Substitutions in a minibinder directed at Tetrahymena thermophila glutathione peroxidase

Target sequence: MINGSEQIQSNASSLYELSAIDINGQNVSLKSFNNKKAIIVVNVACKCGLTSDHYTQLVGLYKQYKSQGLEVLAFPCNQFGEQEPWAESEILSYTQKTFNVDFPLFSKIDVNGENTHPIYKYLRRNSELFQNNSATKIPWNFAKFLIDGKTGKVISYFSPKVNPNEMEQQIKQLLQ

Starting binder sequence: NHEFDGLTGEEMLDLMNETAKQKDPDKAQRVAEAMLASDVTDDQAFAAKQFLIPYYKDKGELRLAEKYAQ

Predicted complex (target, then binder):
């Protein structure tokens, strides 16, 4: 049930109508990021074959473009191979120590299935994953969505097979 | 090996994730290898490889992990 398509309902018209619990347990309204020009939303995992390259590249993009209005919002998810098994405090410590992550991490969520987080209902509903009244499931760790910071609307979906650095040209367009 | 004969690629991917959830990573590895030997979609094969890379690294099988990282 984690692969394929499923019916998705979302009443949100913008990311900024939504909220999530950050990795420290605090509720965060995503409208607090409405001063950004470009936002990457990514589901992450610490024990995946993609982990090192994806975190390294996301950190690199963030370092280069944060001051110009890039934000990265990372959502740990344990639905793919059980590759995010640790508690939130361990995830935070490991990612900070190993990859120098300094963009926001959130508490662990579901991105597929009955308990899909409202943010991922919105993302899947409002991206190329949505066709014919259903949405393709997130296929694996490190699926990425690019968000227009001005509107909170989804610009592009990038599958786990696409490296974060491939997003750079579209990021730069939003930062102009 | 015919252990997972009769399963579609989608069913094998679900089984891989479920067996990992049940704390049986060795069975999940066997499912992932069966997926790669089967006629599965590119996304399904990619997912199987991304499971196998850290699995083989943890076992000290670095050549296998490198093989799947390509």
């Amino acid at each position: 049930m984690i692969n394929g398509s499923e019916q998705i309902q979302s009443n949100a018209s913008s990311l900024y109508e939504l909220s999530a619990i950050d990795i420290n347990g605090q509720n965060v309204s995503l409208k607090s990021f409405n001063n950004k020009k470009a936002i990457i939303v990514v589901n992450v995992a610490c024990k995946c074959g993609l982990t090192s390259d994806h975190y390294t590249q996301l950190v690199g993009l963030y370092k280069q473009y944060k001051s110009q209005g890039l934000e990265v919002l990372a959502f740990p998810c344990n639905q793919f191979g059980e590759q995010e098994p640790w508690a939130e405090s361990e995830i935070l410590s490991y990612t900070q120590k190993t990859f120098n992550v300094d963009f926001p991490l959130f508490s662990k969520i579901d991105v597929n299935g009955e308990n899909t987080h409202p943010i991922y209902k919105y993302l899947r509903r409002n991206s190329e994953l949505f066709q014919n009244n259903s949405a393709t499931k997130i296929p694996w760790n490190f699926a990425k969505f690019l968000i227009d910071g001005k509107t909170g609307k989804v610009i592009s979906y990038f599958s786990p097979k696409v490296n974060p650095n491939e997003m750079e040209q579209q990021i730069k367009q939003l930062l102009q | 090996n015919h252990e997972f004969d009769g399963l579609t690629g989608e069913e094998m991917l679900d089984l891989m994730n479920e067996t990992a959830k049940q704390k049986d990573p060795d069975k999940a590895q066997r499912v992932a290898e069966a997926m790669l030997a089967s006629d599965v979609t590119d996304d399904q094969a990619f997912a199987a490889k991304q499971f196998l890379i850290p699995y083989y690294k943890d076992k000290g099988e670095l050549r296998l992990a490198e093989k799947y990282a390509q």

The site on this glutathione peroxidase consisted mostly of loops. The 70-residue binder approached it with its first and third helices, which met around the target's Trp140. The first helix also lay against target residues Phe80, Gly81 and Glu82, while the third reached Leu50, Gln83, Pro160 and Lys161. All structures and outcomes were computed, and none was confirmed by experiment. Each mutant was made from, and compared with, the best binder so far, called the parent.

The mutant carrying glutamate 10 to aspartate and lysine 21 to glutamine was predicted to bind about as well as the parent. Glu10 had grazed the target's Gly4, whereas the shorter Asp10 rested on Asn3. Gln21 exchanged lysine's packing against the target's Glu82 for glancing contact with Asn78 and Glu82. A small gain may have offset a small loss, and the parent was retained.

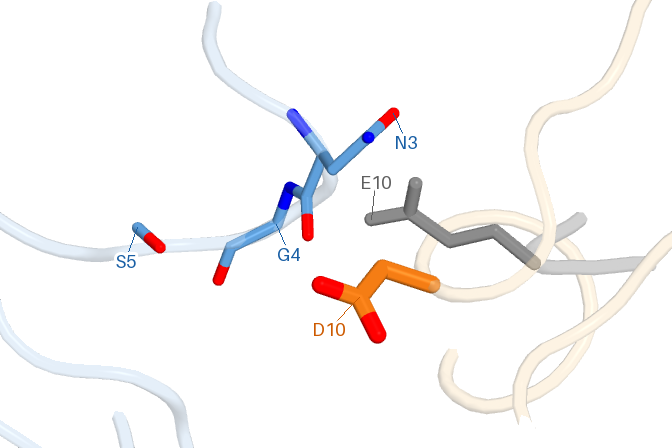
Glutamate 10 to aspartate near target Asn3, Gly4 and Ser5, with the old side chain gray, the new one orange and target residues blue. Each close-up shows one of several predicted models, with close polar atoms joined by dashes; the discussion ignores those that don't recur across predictions.

With asparagine 17 to proline and phenylalanine 51 to glutamate, predicted binding was severely impaired, and no reliable complex emerged. Asn17 had packed on the target's Phe80 and hydrogen-bonded to the Gly81 backbone, while Phe51 had covered Gly81 and Trp140. Proline disrupts helices and glutamate puts charge into a nonpolar contact, so either could have been responsible.

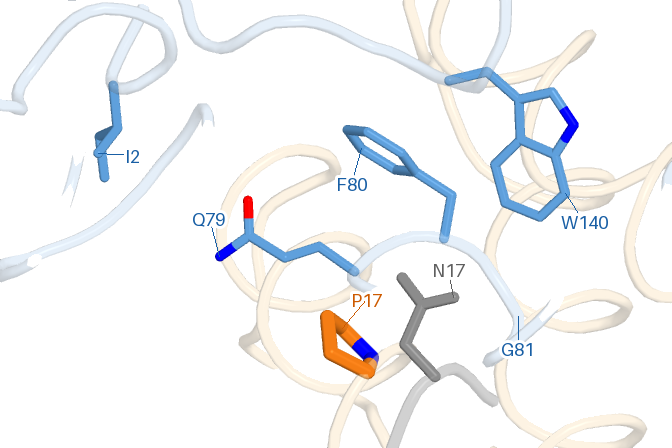
Asparagine 17 to proline, with target Gln79, Phe80, Gly81 and Trp140.

The leucine 13 to phenylalanine mutant, modelled with the target, appeared to be a stronger binder and became the parent. Leu13 had packed on the target's Trp140, and the larger ring reached Asn3 as well. The binder's Asp43 and Gln44 also engaged the target's Ile2, although Asn17 left Phe80. A broad aromatic face probably fitted beside the tryptophan better than a branched aliphatic chain.

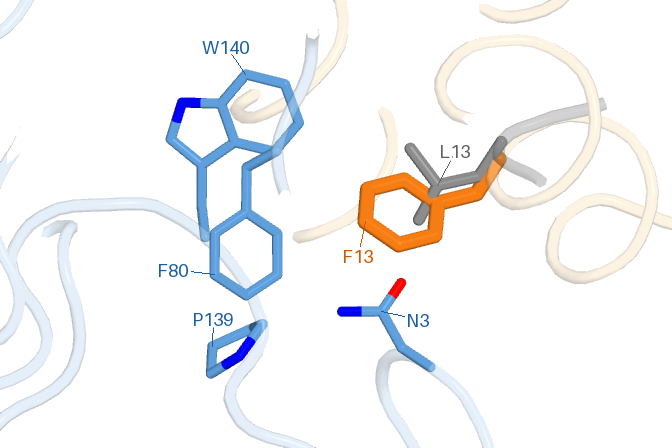
Leucine 13 to phenylalanine, with target Asn3, Phe80, Pro139 and Trp140.

Changing alanine 20 to asparagine greatly weakened predicted binding. Alanine had sat against the target's Gly81 and Glu82, which asparagine only brushed, and the binder's Ile53 lost contact with the target's Gly49. A new salt bridge from binder Asp14 to target Lys137 did not compensate. The close approach of helix to loop seemed to require a small side chain.

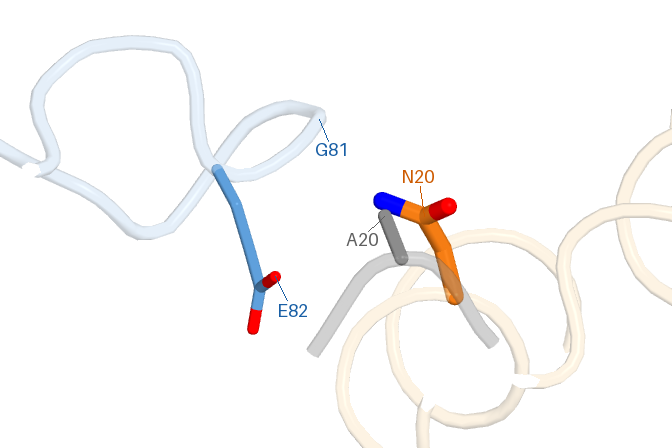
Alanine 20 to asparagine, with target Gly81 and Glu82.

The phenylalanine 46 to lysine mutant was predicted to be a far weaker binder than the parent and could not be placed with confidence. Phe46 had packed against the target's Leu50, Pro160 and Lys161. Lysine presumably sacrificed that nonpolar fit while bringing a positive charge close to another.

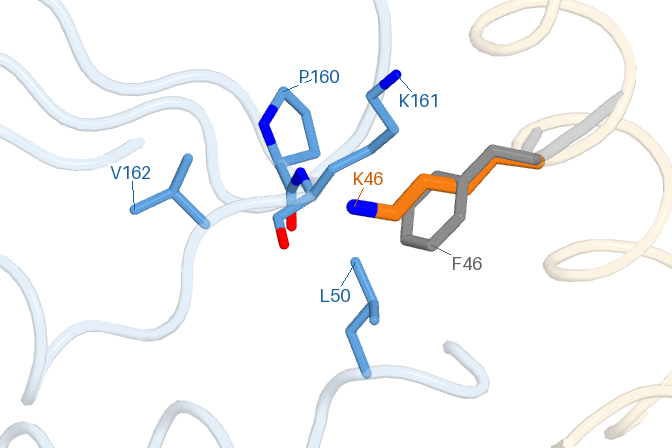
Phenylalanine 46 to lysine, laid onto the parent's pose beside target Leu50, Pro160, Lys161 and Val162.

Under phenylalanine 13 to tyrosine and methionine 16 to phenylalanine, computed binding was badly impaired, with no dependable binding mode. Both original residues had touched the target's Trp140. An added hydroxyl and a rigid ring in place of flexible methionine may have crowded it, though their effects could not be separated.

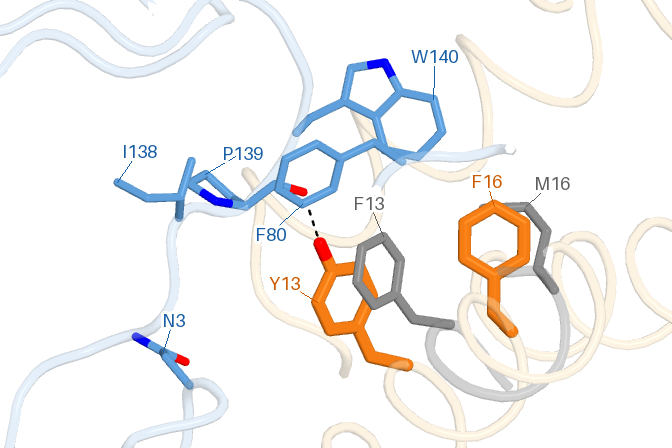
Phenylalanine 13 to tyrosine and methionine 16 to phenylalanine, with target Asn3, Phe80, Pro139 and Trp140.

The mutant combining phenylalanine 46 to tyrosine with phenylalanine 51 to tryptophan seemed a weaker binder in the model. Tyr46 kept the target's Leu50 and Lys161 but lost Pro160. Trp51 kept phenylalanine's contacts, reached the target's Gln83 and hydrogen-bonded to the Gly81 backbone. Meanwhile the backbone of binder Gln50 switched its hydrogen bond from target Gln83 to Gly49, and binder Gln44 released target Ile2. The larger rings may have disturbed the seating of the third helix.

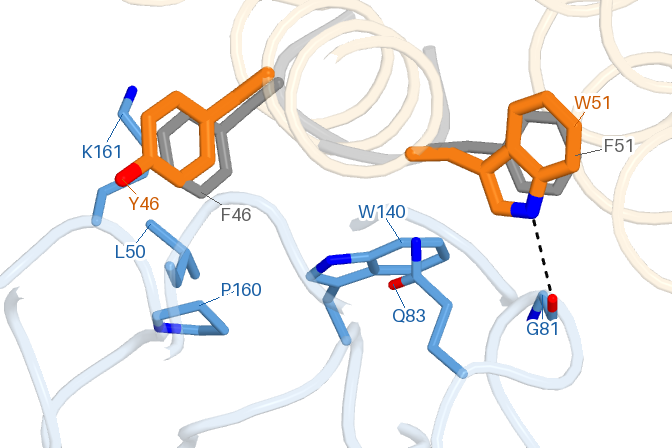
Phenylalanine 46 to tyrosine and phenylalanine 51 to tryptophan, with target Leu50, Gly81, Gln83, Trp140, Pro160 and Lys161.

Replacing lysine 21 with arginine left predicted binding essentially unchanged, and the parent stood. Both long, positively charged side chains packed on the target's Glu82. A new backbone hydrogen bond between binder Gln50 and target Gly49 brought no evident benefit.

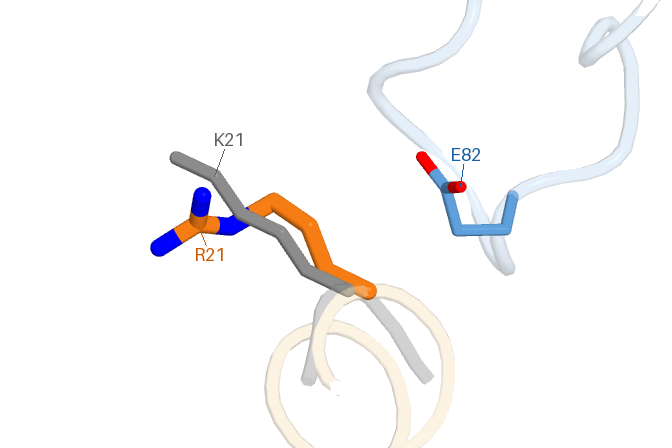
Lysine 21 to arginine beside target Glu82.

The mutant with glutamate 10 to aspartate and glutamine 50 to glutamate was predicted to bind more strongly and became the parent. Asp10 kept glutamate's contact with the target's Asn3 and added a hydrogen bond to the Gly4 backbone. Glu50, like glutamine, packed on target Leu50 and Trp140 and bonded through its backbone to Gln83. Binder Asp14 gained a salt bridge to target Lys137, while contacts with target Ile2 and Gly49 lapsed. The new polar links may have helped, but neither substitution was tested alone.

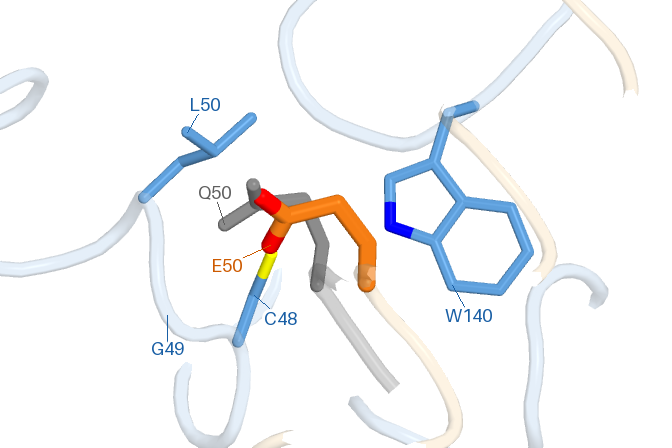
Glutamine 50 to glutamate, with target Cys48, Gly49, Leu50 and Trp140.

With aspartate 43 to isoleucine and glutamine 44 to asparagine, modelled binding was heavily impaired. Asp43 had packed on the target's Pro139 and formed a salt bridge with Lys161. Ile43 lay instead against target Trp86, Glu90 and Tyr94, and binder residues 20 and 21 left target Glu82, indicating that the binder had moved. Neither residue at position 44 made steady contact, so the lost charge pair was the likelier cause.

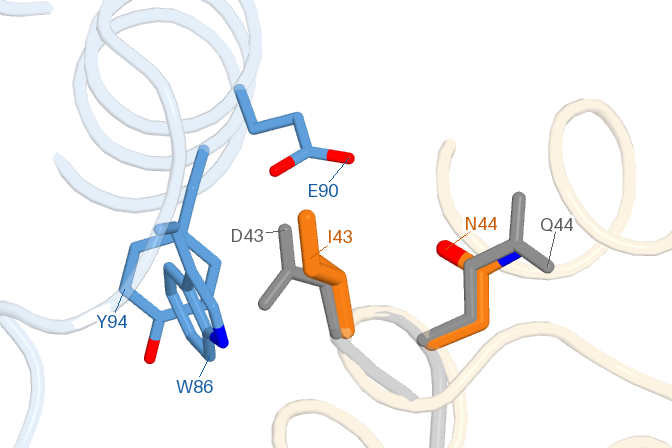
Aspartate 43 to isoleucine and glutamine 44 to asparagine, with the parent laid onto the new pose near target Trp86, Glu90 and Tyr94.

The mutant bearing aspartate 14 to histidine and phenylalanine 51 to tyrosine appeared weaker when modelled with the target. His14 gave up the salt bridge to the target's Lys137 and found no lasting partner. Tyr51 packed on target Gly81 and Trp140 as phenylalanine had. The missing bridge offered the more visible explanation, although the hydroxyl may also have carried a cost.

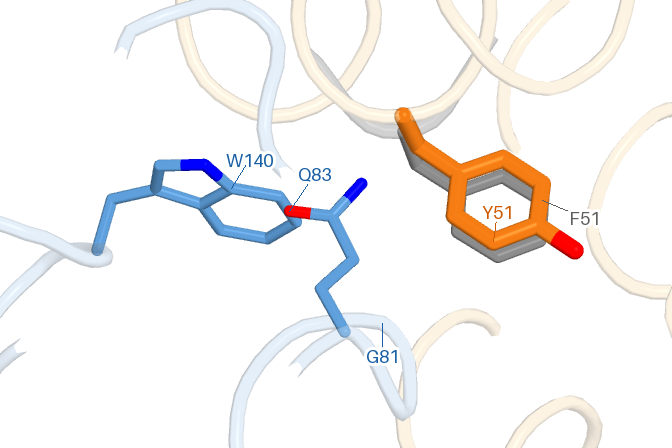
Phenylalanine 51 to tyrosine, with target Gly81, Gln83 and Trp140.

Together, phenylalanine 13 to glycine and aspartate 42 to asparagine weakened predicted binding. In this parent Phe13 lay against the target's Phe80, Pro139 and Trp140, none of which glycine held. Position 42 only skimmed the target's Lys161 in either form, but the neighbouring Asp43 lost its salt bridge to that lysine. Removal of the ring probably mattered most, since glycine both leaves a gap and loosens a helix.

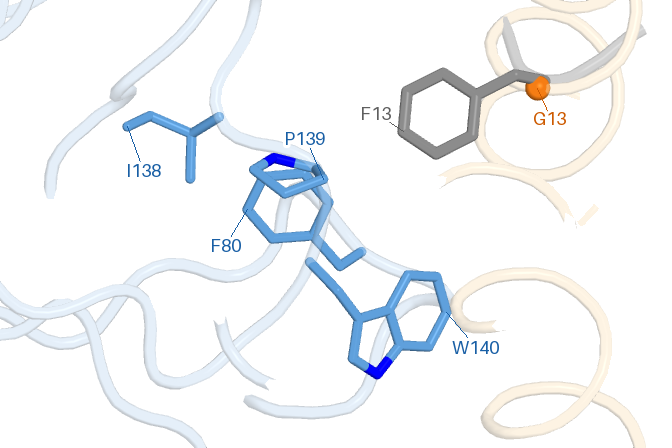
Phenylalanine 13 to glycine, with target Phe80, Ile138, Pro139 and Trp140.

The aspartate 43 to glutamate mutant was predicted to be a much weaker binder than the parent. Glutamate still packed on the target's Pro139, but hydrogen-bonded to Ser159 instead of pairing with Lys161. Since the charge was conserved, the extra methylene had apparently carried the carboxylate out of position.

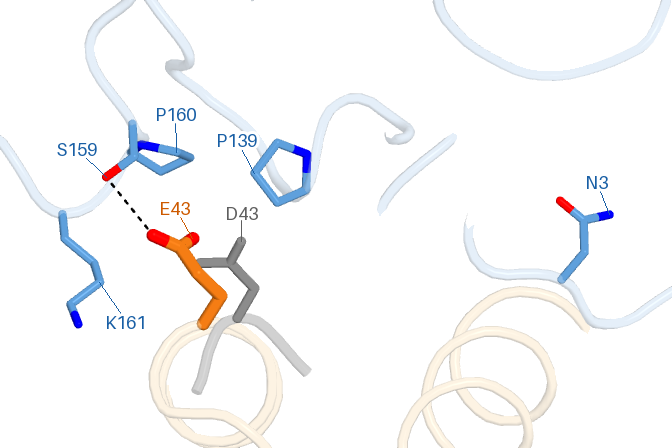
Aspartate 43 to glutamate, with target Pro139, Ser159, Pro160 and Lys161.

Computed binding was impaired by proline 54 to tyrosine. Proline had made only slight contact with the target's Lys47 and Gln83. Tyrosine packed on Lys47 and Cys48, while the backbone of binder Glu50 lost its hydrogen bond to target Gln83. The ring may have been too bulky, though the contacts alone did not explain the decline.

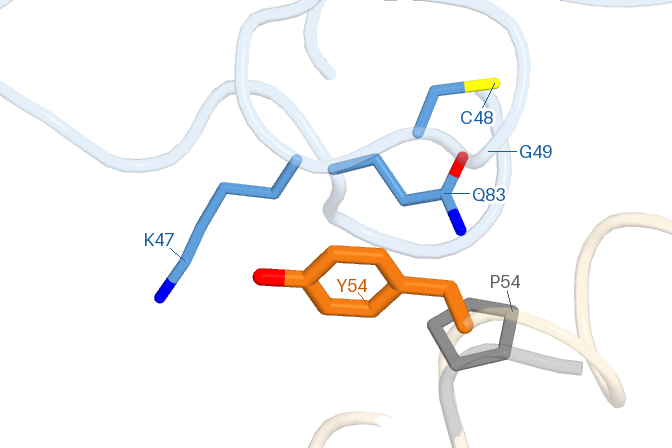
Proline 54 to tyrosine, with target Lys47, Cys48, Gly49 and Gln83.

The mutant pairing lysine 21 to glutamine with proline 54 to valine seemed a stronger binder in the model and became the parent. Gln21 traded packing on the target's Glu82 for a hydrogen bond to the Asn78 backbone, and Val54 settled on the target's Cys48. Binder Ala20 left target Glu82, and the bond from binder Glu50 to target Gln83 was again lost, so it was evidently dispensable. Compact valine may have fitted where tyrosine had not, but the gain could not be assigned to either substitution.

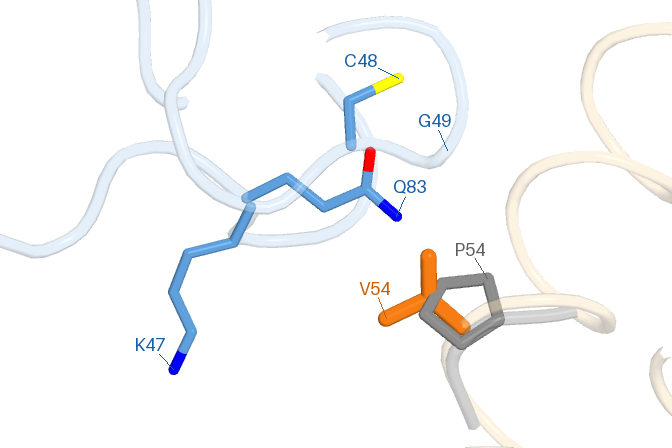
Proline 54 to valine, with target Lys47, Cys48, Gly49 and Gln83.

Changing alanine 47 to methionine sharply weakened predicted binding. Methionine extended alanine's contact with the target's Trp140 to Pro139 and Pro160. On the first helix, however, Phe13, Asn17 and Gln21 lost their respective contacts with target Phe80, Gln79 and Asn78. The longer side chain probably acted as a wedge.

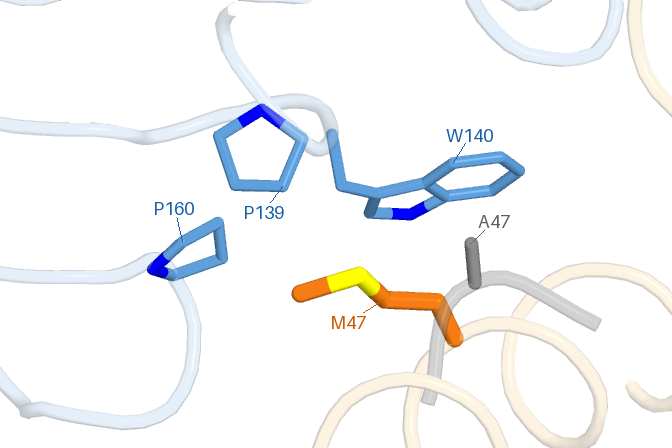
Alanine 47 to methionine, with target Pro139, Trp140 and Pro160.

The mutant with alanine 20 to arginine and glutamine 21 to serine was predicted to bind more weakly than the parent. Neither new residue held the target, so the packing on its Gly81 and the hydrogen bond to its Asn78 disappeared. Binder Thr19 and Gln22 engaged that loop instead, and binder Lys23 lost a salt bridge to target Glu82. The helix appeared to have shifted, perhaps because arginine was too large or serine too short.

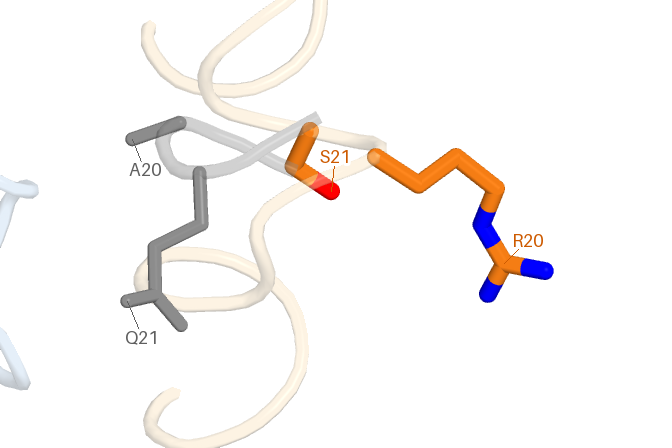
Alanine 20 to arginine and glutamine 21 to serine, with the parent laid onto the new pose and no target residue near enough to draw.

The best design carried five substitutions: glutamate 10 to aspartate, leucine 13 to phenylalanine, lysine 21 to glutamine, glutamine 50 to glutamate and proline 54 to valine. Its interface was modelled with confidence, and its predicted binding was far better than that of the starting binder.

Final binder sequence: NHEFDGLTGDEMFDLMNETAQQKDPDKAQRVAEAMLASDVTDDQAFAAKEFLIVYYKDKGELRLAEKYAQ

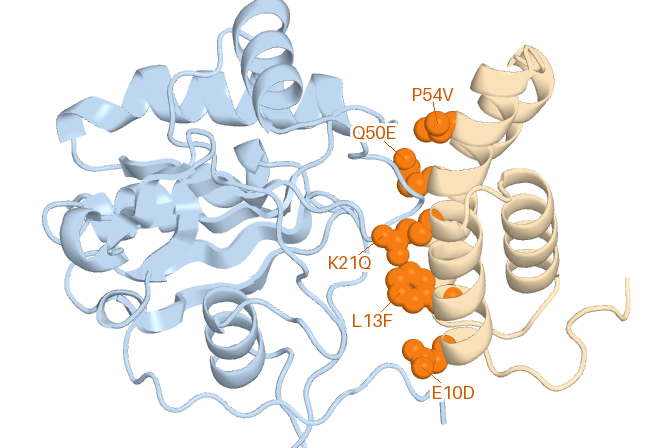
The final complex, with the target pale blue, the binder pale orange and side chains that differ from the start as orange spheres.

The predictions favored a close-fitting, largely nonpolar enclosure of the target's Trp140, formed by binder Phe13, Met16, Ala47 and Phe51, with Phe46 against target Leu50 and Pro160. Binder positions 20 and 47 did best as alanine. Around this core, the favored polar contacts joined binder Asp43 to target Lys161, Asp10 and Asp14 to target Lys137, and the amides of Asn17 and Gln21 to the target backbone at Gly81 and Asn78. Glu50 beside the target's Trp140 and Val54 on its Cys48 were also favored, though only in paired substitutions.

The predictions disfavored added bulk at binder positions 20 and 47, a large ring at 54, positive charge at 46, and even a one-carbon extension of Asp43. Mutants that enlarged the core phenylalanines, removed the ring at 13, or put proline at 17 with glutamate at 51 also fared worse, although each involved more than one change. Throughout, an added contact was no guarantee of improvement, and side chains that preserved the seating of both helices tended to do best.